# Fitting an antibody Fv to UPF0235 protein DCC88_12270

A phenylalanine at the end of a helix marks this site on UPF0235 protein DCC88_12270 from Spirobacillus cienkowskii. Nearby runs a strand with backbone groups available for hydrogen bonding.

Target: MTIPTTIKIKVTTRAKTEKIKQEVLPDNSIFLRVYVTAPPEDGKANDAVIKLIAKSFGVSKSSVSIIKGQTSREKVLEIK

Starting Fv: VH: QVQLVESGAEVKKPGSSVKVSCKASGGRLTALIYSWVRQAPGQGPEWMGGIITIIGKAKYAPKFQGRVTITADDFAGTVYMELSSLRSEDTAMYYCAKSDSLVPGLHLDVWGKGTTVTVSS VL: QSVLTQPPSVSAAPGQKVTISCSGSSSIDDDSYVSWYQQLPGTAPKLLIYDNDERASGIPDRFSGSKSGTSATLGITGLQTGDEADYYCGTSNIDRGFTLVFGGGTKLTVL

Structure prediction before any mutation:
């Protein structure tokens, strides 16, 4: 039984450029800060995040899903 | 202030394999990507490949595809590069490097000091 | 086939300006991002410039980068004898995942 990889992210919408940067918190936990140019409304930012992660990591879009925080800037991704 | 330290120099015979390790200070892998780069004497660097540690996915330059394997051990804070079927032209300085960001483009933020692999009969 | 071409050497006097070019019609385009590295004798390369024109942390503003068309340029002003080193460009194209191609390098001599 294999547990899918999960990644905590923080999303900045309406950014000038797309970026992905890994950050380490003082408690040594890790998250990705993800910048998308898309606005936050109506799932546009969510679609841009999934597309950017899939492209950047070289995985299919269908392997990337948001499993927590659909309407929050703080999200959890699952990558199969 | 993460520092990267490669394992000690190696002398190998043609046809053998070498596995070089790279240990990150602080006891864990905190960068998004770790890369391996080699530099033959008098030559420019060559990116061999890299690994996204949080998903364990590696990608390799076409020249090295099939001969190189890059892996990571988050518990040990260590990245590995194994190069097989060694030839004399594989004699080079081998560096590990880290990147905290990938988009919009890959660049190598911090480099180790490097370690020599010498391939001779 | 990605090829990045740099002049083999450049030289200038202390206090002067120099530019180092990096060109490659198949390696540098609108979707590429160029980085520059300094390698002092006997040391590992050190990042100077990333994302075409962004200075790495701790790099003085006398180092600058630019990209136009299929070419990129590293500029160094106020040359110091300590700037004598090999300089390498690198290019990355996100559409191919996380890959990086280096140029052959330029030796800067400060006379």
């Amino acid at each position: 039984m294999t547990i899918p990889t999960t990644i905590k992210i923080k999303v900045t919408t309406r950014a000038k450029t797309e970026k992905i940067k890994q950050e380490v918190l003082p408690d040594n936990s890790i998250f990705l800060r993800v910048y998308v140019t898309a606005p936050p409304e109506d799932g546009k930012a969510n679609d841009a995040v999934i597309k950017l992660i899939a492209k950047s990591f070289g995985v299919s879009k269908s392997s990337v899903s948001i499993i927590k925080g659909q309407t929050s800037r703080e999200k959890v991704l699952e990558i199969k | 202030q993460v520092q990267l330290v490669e394992s000690g120099a190696e002398v190998k015979k043609p046809g053998s394999s070498v596995k070089v390790s790279c240990k990150a200070s602080g006891g864990r892998l905190t960068a998004l990507i770790y890369s391996w780069v080699r530099q033959a004497p008098g030559q420019g660097p060559e990116w061999m490949g890299g690994i996204i540690t949080i998903i364990g996915k590696a990608k390799y330059a076409p020249k090295f595809q099939g001969r190189v394997t890059i892996t990571a051990d988050d518990f040990a804070g260590t990245v590995y590069m194994e190069l097989s079927s060694l030839r004399s032209e594989d004699t080079a300085m081998y560096y590990c490097a880290k990147s905290d960001s990938l988009v919009p483009g890959l660049h190598l933020d911090v480099w180790g000091k490097g370690t020599t692999v010498t391939v001779s009969s | 086939q990605s090829v990045l071409t740099q002049p083999p050497s450049v030289s200038a006097a202390p206090g002067q300006k120099v530019t180092i070019s990096c060109s490659g019609s198949s390696s540098i385009d609108d979707d590429s991002y160029v980085s520059w590295y300094q390698q002092l004798p006997g040391t590992a390369p050190k990042l100077l410039i990333y994302d075409n024109d962004e200075r790495a942390s701790g790099i003085p503003d006398r180092f600058s980068g630019s990209k136009s068309g299929t070419s990129a340029t590293l500029g160094i002003t106020g040359l110091q004898t300590g700037d004598e080193a090999d300089y390498y460009c690198g290019t990355s194209n996100i559409d191919r995942g996380f890959t990086l191609v280096f140029g052959g390098g330029t030796k800067l001599t400060v006379l």

All structures were predicted, and each effect came from comparing those models rather than from measurement. Binder residues are marked HC (heavy chain) or LC (light chain) and numbered sequentially along each chain; unmarked residues are the target's. Each candidate was built on the template, the best design so far.

## 1. HC Ile54Val/LC Phe98Trp

HC Ile54 in CDR-H2 lay against target Ile7, Leu32 and Phe57, while LC Phe98 in CDR-L3 grazed Ser56. Carrying both substitutions, the binder formed a predicted interaction that roughly matched the template's. The valine lost target Leu32 and the tryptophan hydrogen-bonded to the Ser56 backbone, perhaps an even trade.

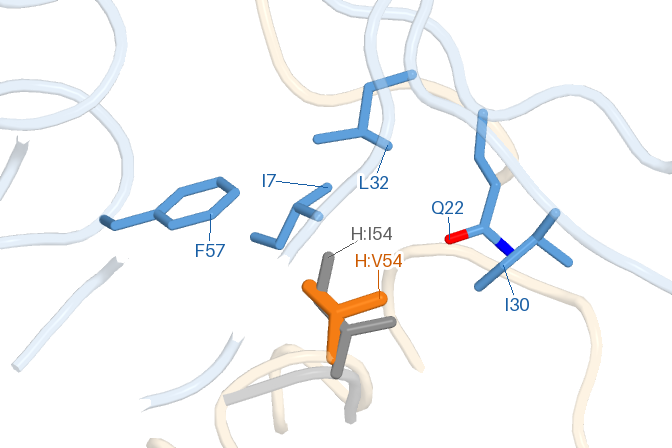
HC Ile54Val near Ile7 and Phe57, with the old side chain gray, the new one orange and target residues blue. These views use one predicted model apiece and draw its polar contacts as dashes; the text goes by what most predictions agree on, which may be fewer bonds.

## 2. HC Leu32Phe

HC Leu32 in CDR-H1 rested on Gln22 and Phe57. With phenylalanine there, the candidate was predicted to bind about as strongly as the template. The ring also reached target Ile20 and Leu32, but HC Ser101 left Lys21, possibly offsetting the gain.

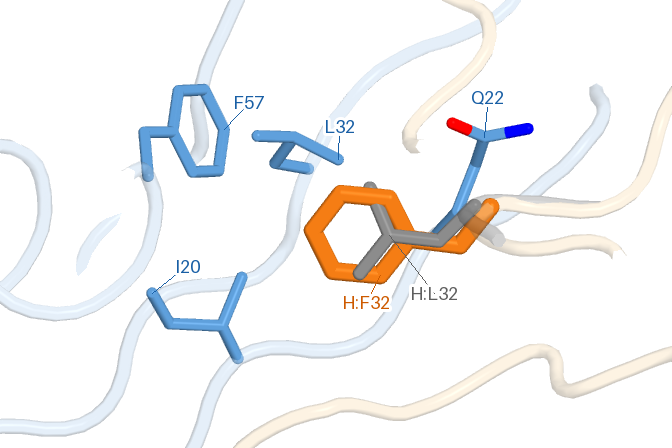
HC Leu32Phe among target Ile20, Gln22, Leu32 and Phe57.

## 3. HC Ala31Ser

The backbone of HC Ala31 in CDR-H1 hydrogen-bonded to Gln22. Once serine was in place, computed affinity was essentially unchanged. That bond disappeared, as did the packing of HC Arg28 against Asn28, suggesting neither mattered much.

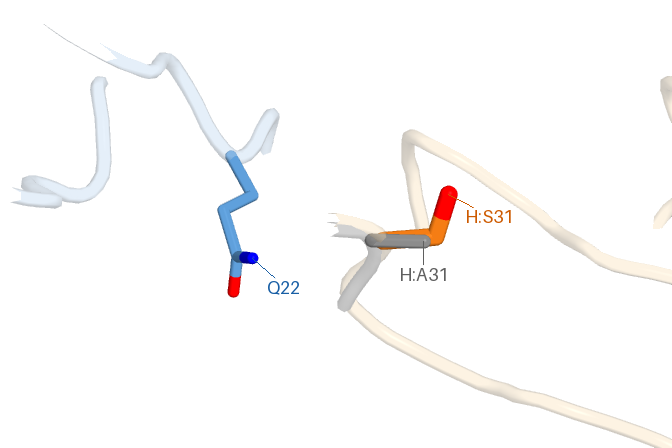
HC Ala31Ser beside Gln22.

## 4. HC Thr30Tyr/Leu32His

HC Thr30 bonded to Gln22 through its backbone, and HC Leu32 contacted Gln22 and Phe57. With both replaced, the predicted verdict was severe impairment. Tyrosine covered Gln22, Val24 and Ile30, but histidine only brushed Gln22, and HC Asp100 lost its backbone bond to that residue. The polar ring may have suited the leucine's niche poorly, though neither substitution was isolated.

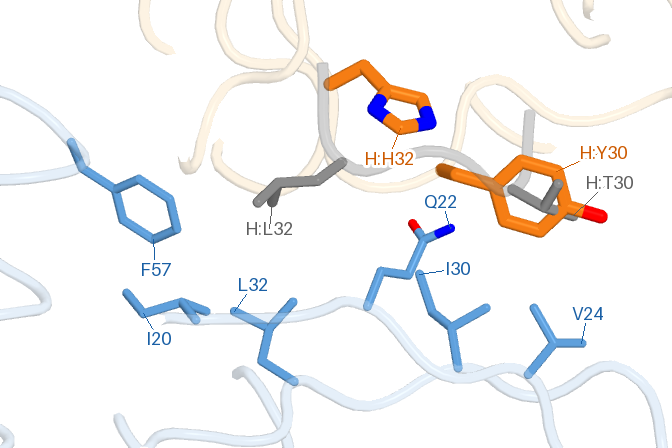
HC Thr30Tyr/Leu32His with Gln22, Val24, Ile30 and Phe57.

## 5. HC Leu32Thr/Val103Met

HC Leu32 sat on Gln22 and Phe57, and HC Val103 in CDR-H3 on Glu18, Lys19, Ile20 and Leu52. These substitutions yielded a much looser binder in the model. Threonine hydrogen-bonded to Gln22 and methionine exchanged Glu18 for Ser56, while HC positions 32 and 54 both lost Phe57. New polar bonds probably could not repay the lost nonpolar packing, but either substitution could have been responsible.

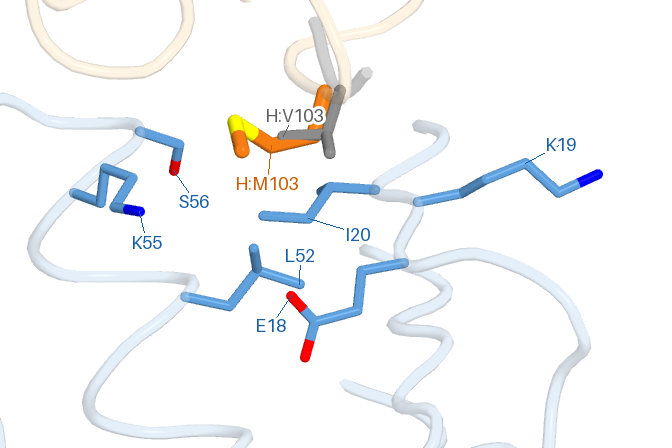
HC Val103Met near Lys19, Ile20, Leu52 and Ser56.

## 6. HC Ser101Gln/Val103Ala

In CDR-H3, HC Ser101 touched Lys21, and HC Val103 spanned Glu18 to Ile20 and Leu52. Carrying this pair, the binder formed a stronger predicted interaction and became the template. Glutamine kept Lys21. Alanine gave up Glu18 and Leu52 but gained a backbone-to-backbone hydrogen bond with Ile20. HC Asp100 added a bond to Gln22, and HC Leu32 shifted from Phe57 to target Leu32. A smaller side chain plausibly let the loop pair more closely with the strand, although the credit belongs to the pair.

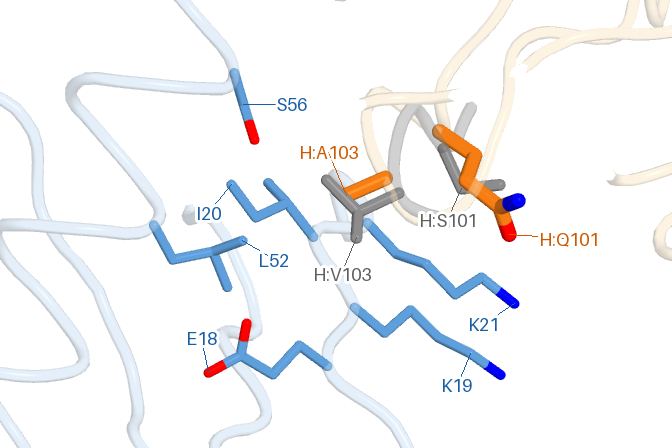
HC Ser101Gln/Val103Ala along Glu18, Lys19, Ile20 and Lys21.

## 7. LC Ile94Val

LC Ile94 in CDR-L3 leaned on Ser56. The valine candidate was predicted to bind about as well as the new template. It kept that contact, so the extra carbon seemed dispensable.

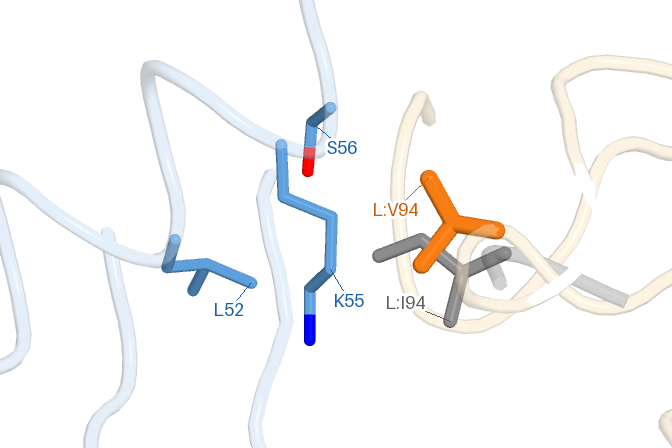
LC Ile94Val near Leu52, Lys55 and Ser56.

## 8. HC Gln101Tyr/LC Asp95Glu

HC Gln101 lay against Lys21, and LC Asp95 in CDR-L3 formed a salt bridge with Lys55. Once both were substituted, predicted affinity was lower. Tyrosine added Lys19 and glutamate kept the bridge, but HC Asp100 lost a bond to Gln22 and HC Leu102 its packing against Ile20. The added bulk may have unsettled CDR-H3.

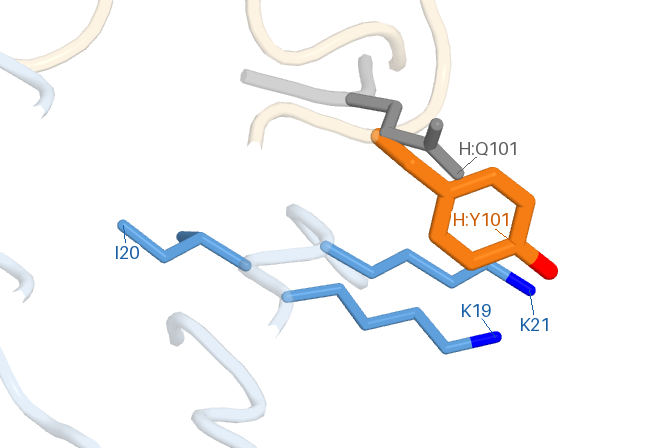
HC Gln101Tyr beside Lys19, Ile20 and Lys21.

## 9. LC Asp95Asn

LC Asp95 paired with Lys55 through a charge that asparagine lacks. With the amide introduced, the computed verdict was no real change. Asparagine scarcely reached Lys55, implying that the bridge contributed little, as is common where water competes.

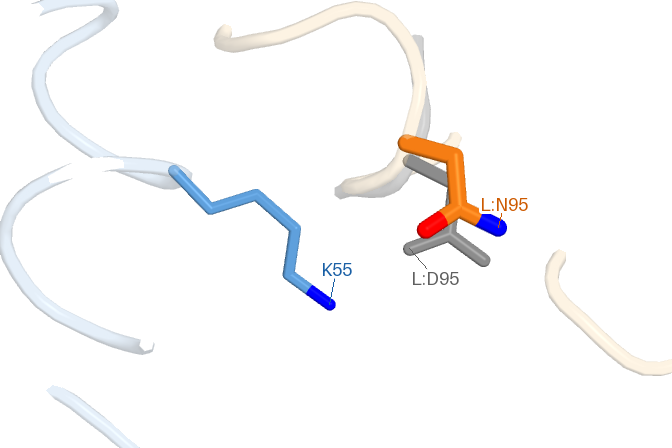
LC Asp95Asn beside Lys55.

## 10. HC Leu32Ala/Lys57Asp

HC Leu32 now contacted target Gln22 and Leu32, while HC Lys57 in CDR-H2 lay over Phe57 and Gly58. Together the substitutions yielded a looser modelled binder. Alanine retained only Gln22, aspartate found no stable partner, and CDR-H3 contacts thinned. Shortening both side chains probably removed useful packing.

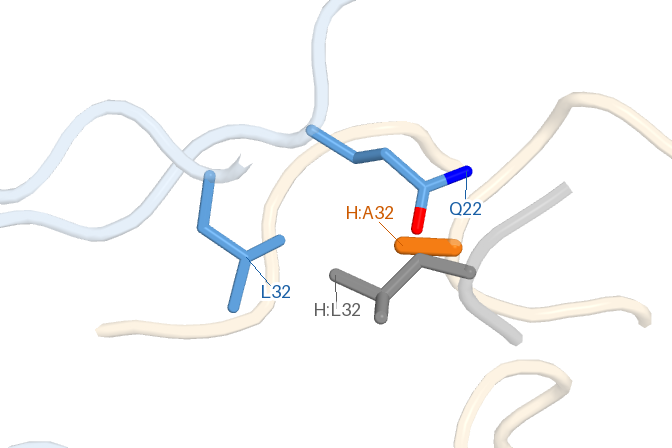
HC Leu32Ala with target Gln22 and Leu32.

## 11. HC Ala103Ser

HC Ala103 touched Lys19 and Ile20 and bonded to the latter's backbone. Carrying serine, the binder formed an interaction predicted to be on a par with the template's. Those contacts all survived, so there was apparently room for a hydroxyl.

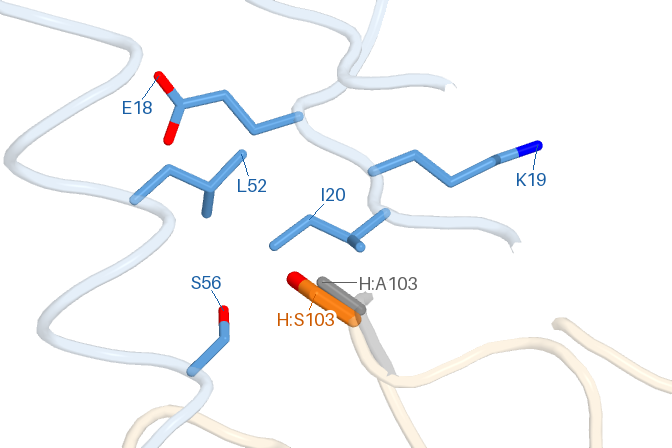
HC Ala103Ser beside Lys19 and Ile20.

## 12. HC Leu32Asn

This candidate put a similarly sized amide where HC Leu32 met target Gln22 and Leu32. It was predicted to bind far more weakly than the template. Asparagine only skimmed those residues and Lys21, and contacts from CDR-H2 and CDR-H3 also lapsed. As a lone substitution, it gave the clearest sign that this position needs nonpolar character.

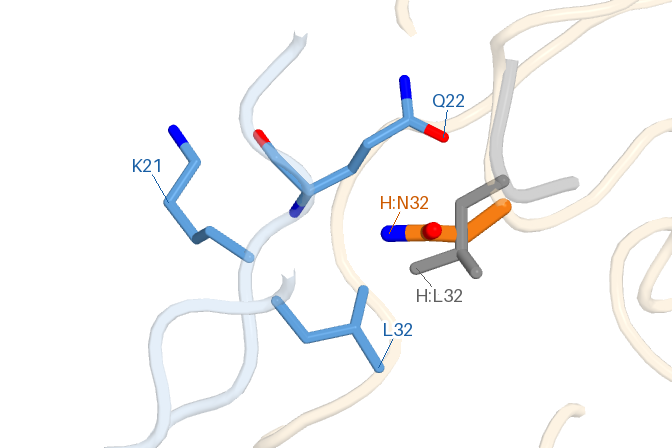
HC Leu32Asn near target Lys21, Gln22 and Leu32.

## 13. HC Asp100Glu

HC Asp100 in CDR-H3 held Gln22 through packing, backbone pairing and a further hydrogen bond. Once glutamate was in the sequence, expected affinity stayed about level. The further bond went, but the pairing remained and the HC Leu32 backbone bonded to Gln22, perhaps compensating.

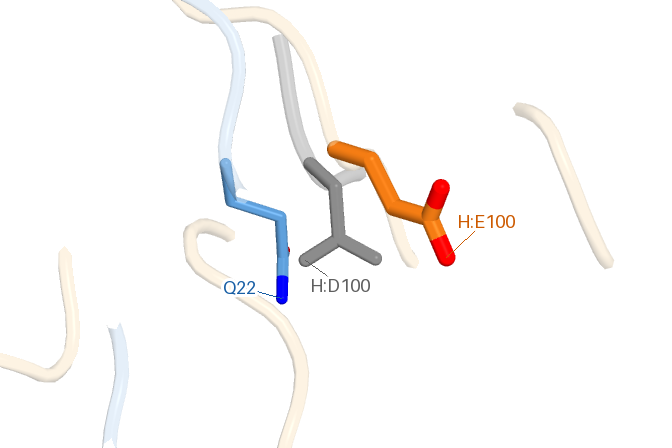
HC Asp100Glu against Gln22.

## 14. HC Leu102Ile

HC Leu102 in CDR-H3 paired with the Ile20 backbone and nestled among Ile20, Ser56 and Phe57. With isoleucine introduced, the predicted verdict was improvement, and this became the template. The contacts were the same and do not explain the gain. Beta branching may have favored the extended backbone needed for strand pairing.

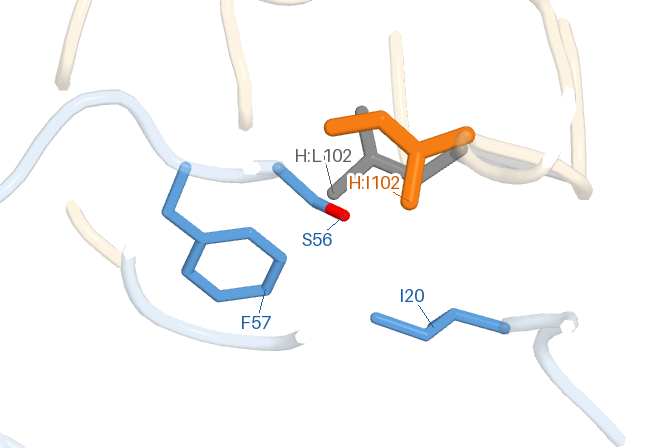
HC Leu102Ile among Ile20, Ser56 and Phe57.

## 15. HC Ala31Ser/Ala103Thr

HC Ala31 by now only grazed Gln22, while HC Ala103 sat against Lys19 and Ile20. Applied to the template, the pair yielded a far looser predicted binder. Threonine kept those contacts and hydrogen-bonded to Ser56, yet HC Leu32 lost target Leu32 and HC Asp100 lost a bond to Gln22. Crowding by threonine seemed the likelier cause, since HC Ala31Ser alone had been neutral, albeit on an earlier template.

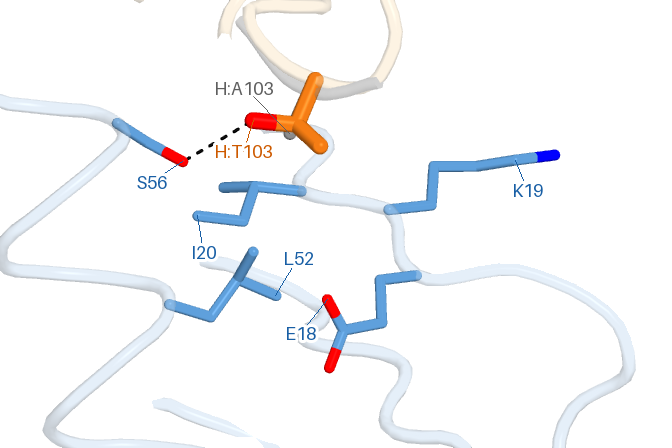
HC Ala103Thr near Lys19, Ile20 and Ser56.

## The final design and what the target wants

Candidate 14, carrying HC Ser101Gln/Leu102Ile/Val103Ala, was the best overall. Its interface was modelled with confidence, and its predicted binding far exceeded that of the start.

Final Fv: VH: QVQLVESGAEVKKPGSSVKVSCKASGGRLTALIYSWVRQAPGQGPEWMGGIITIIGKAKYAPKFQGRVTITADDFAGTVYMELSSLRSEDTAMYYCAKSDQIAPGLHLDVWGKGTTVTVSS VL: QSVLTQPPSVSAAPGQKVTISCSGSSSIDDDSYVSWYQQLPGTAPKLLIYDNDERASGIPDRFSGSKSGTSATLGITGLQTGDEADYYCGTSNIDRGFTLVFGGGTKLTVL

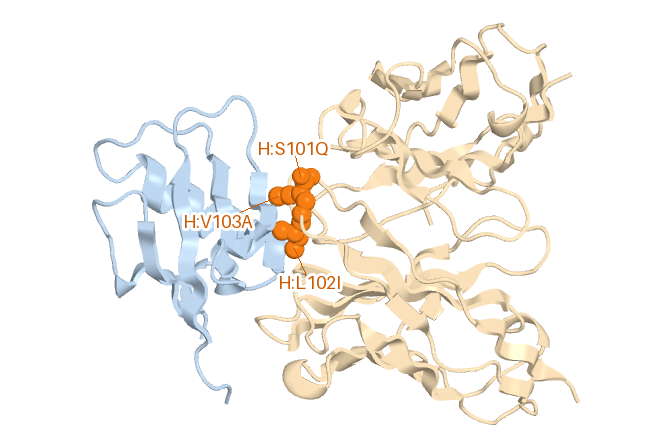
The final complex, with the target pale blue, the binder pale orange and the HC Ser101Gln/Leu102Ile/Val103Ala side chains as orange spheres.

The predictions favor a CDR-H3 whose backbone pairs with Ile20 and Gln22, with aspartate or glutamate at HC 100 and isoleucine at HC 102. They also favor glutamine at HC 101 together with a small alanine or serine at HC 103. HC 32 is best kept large and nonpolar, as leucine or phenylalanine. Phe57 stayed covered by HC Ile52, Ile54, Ile55 and Lys57, while the light chain tolerated modest changes, even loss of its salt bridge.

The clearest thing to avoid is a polar side chain at HC 32. Larger residues at HC 101 or 103, alanine at HC 32 and aspartate at HC 57 also look unfavorable, though that evidence came only from paired substitutions.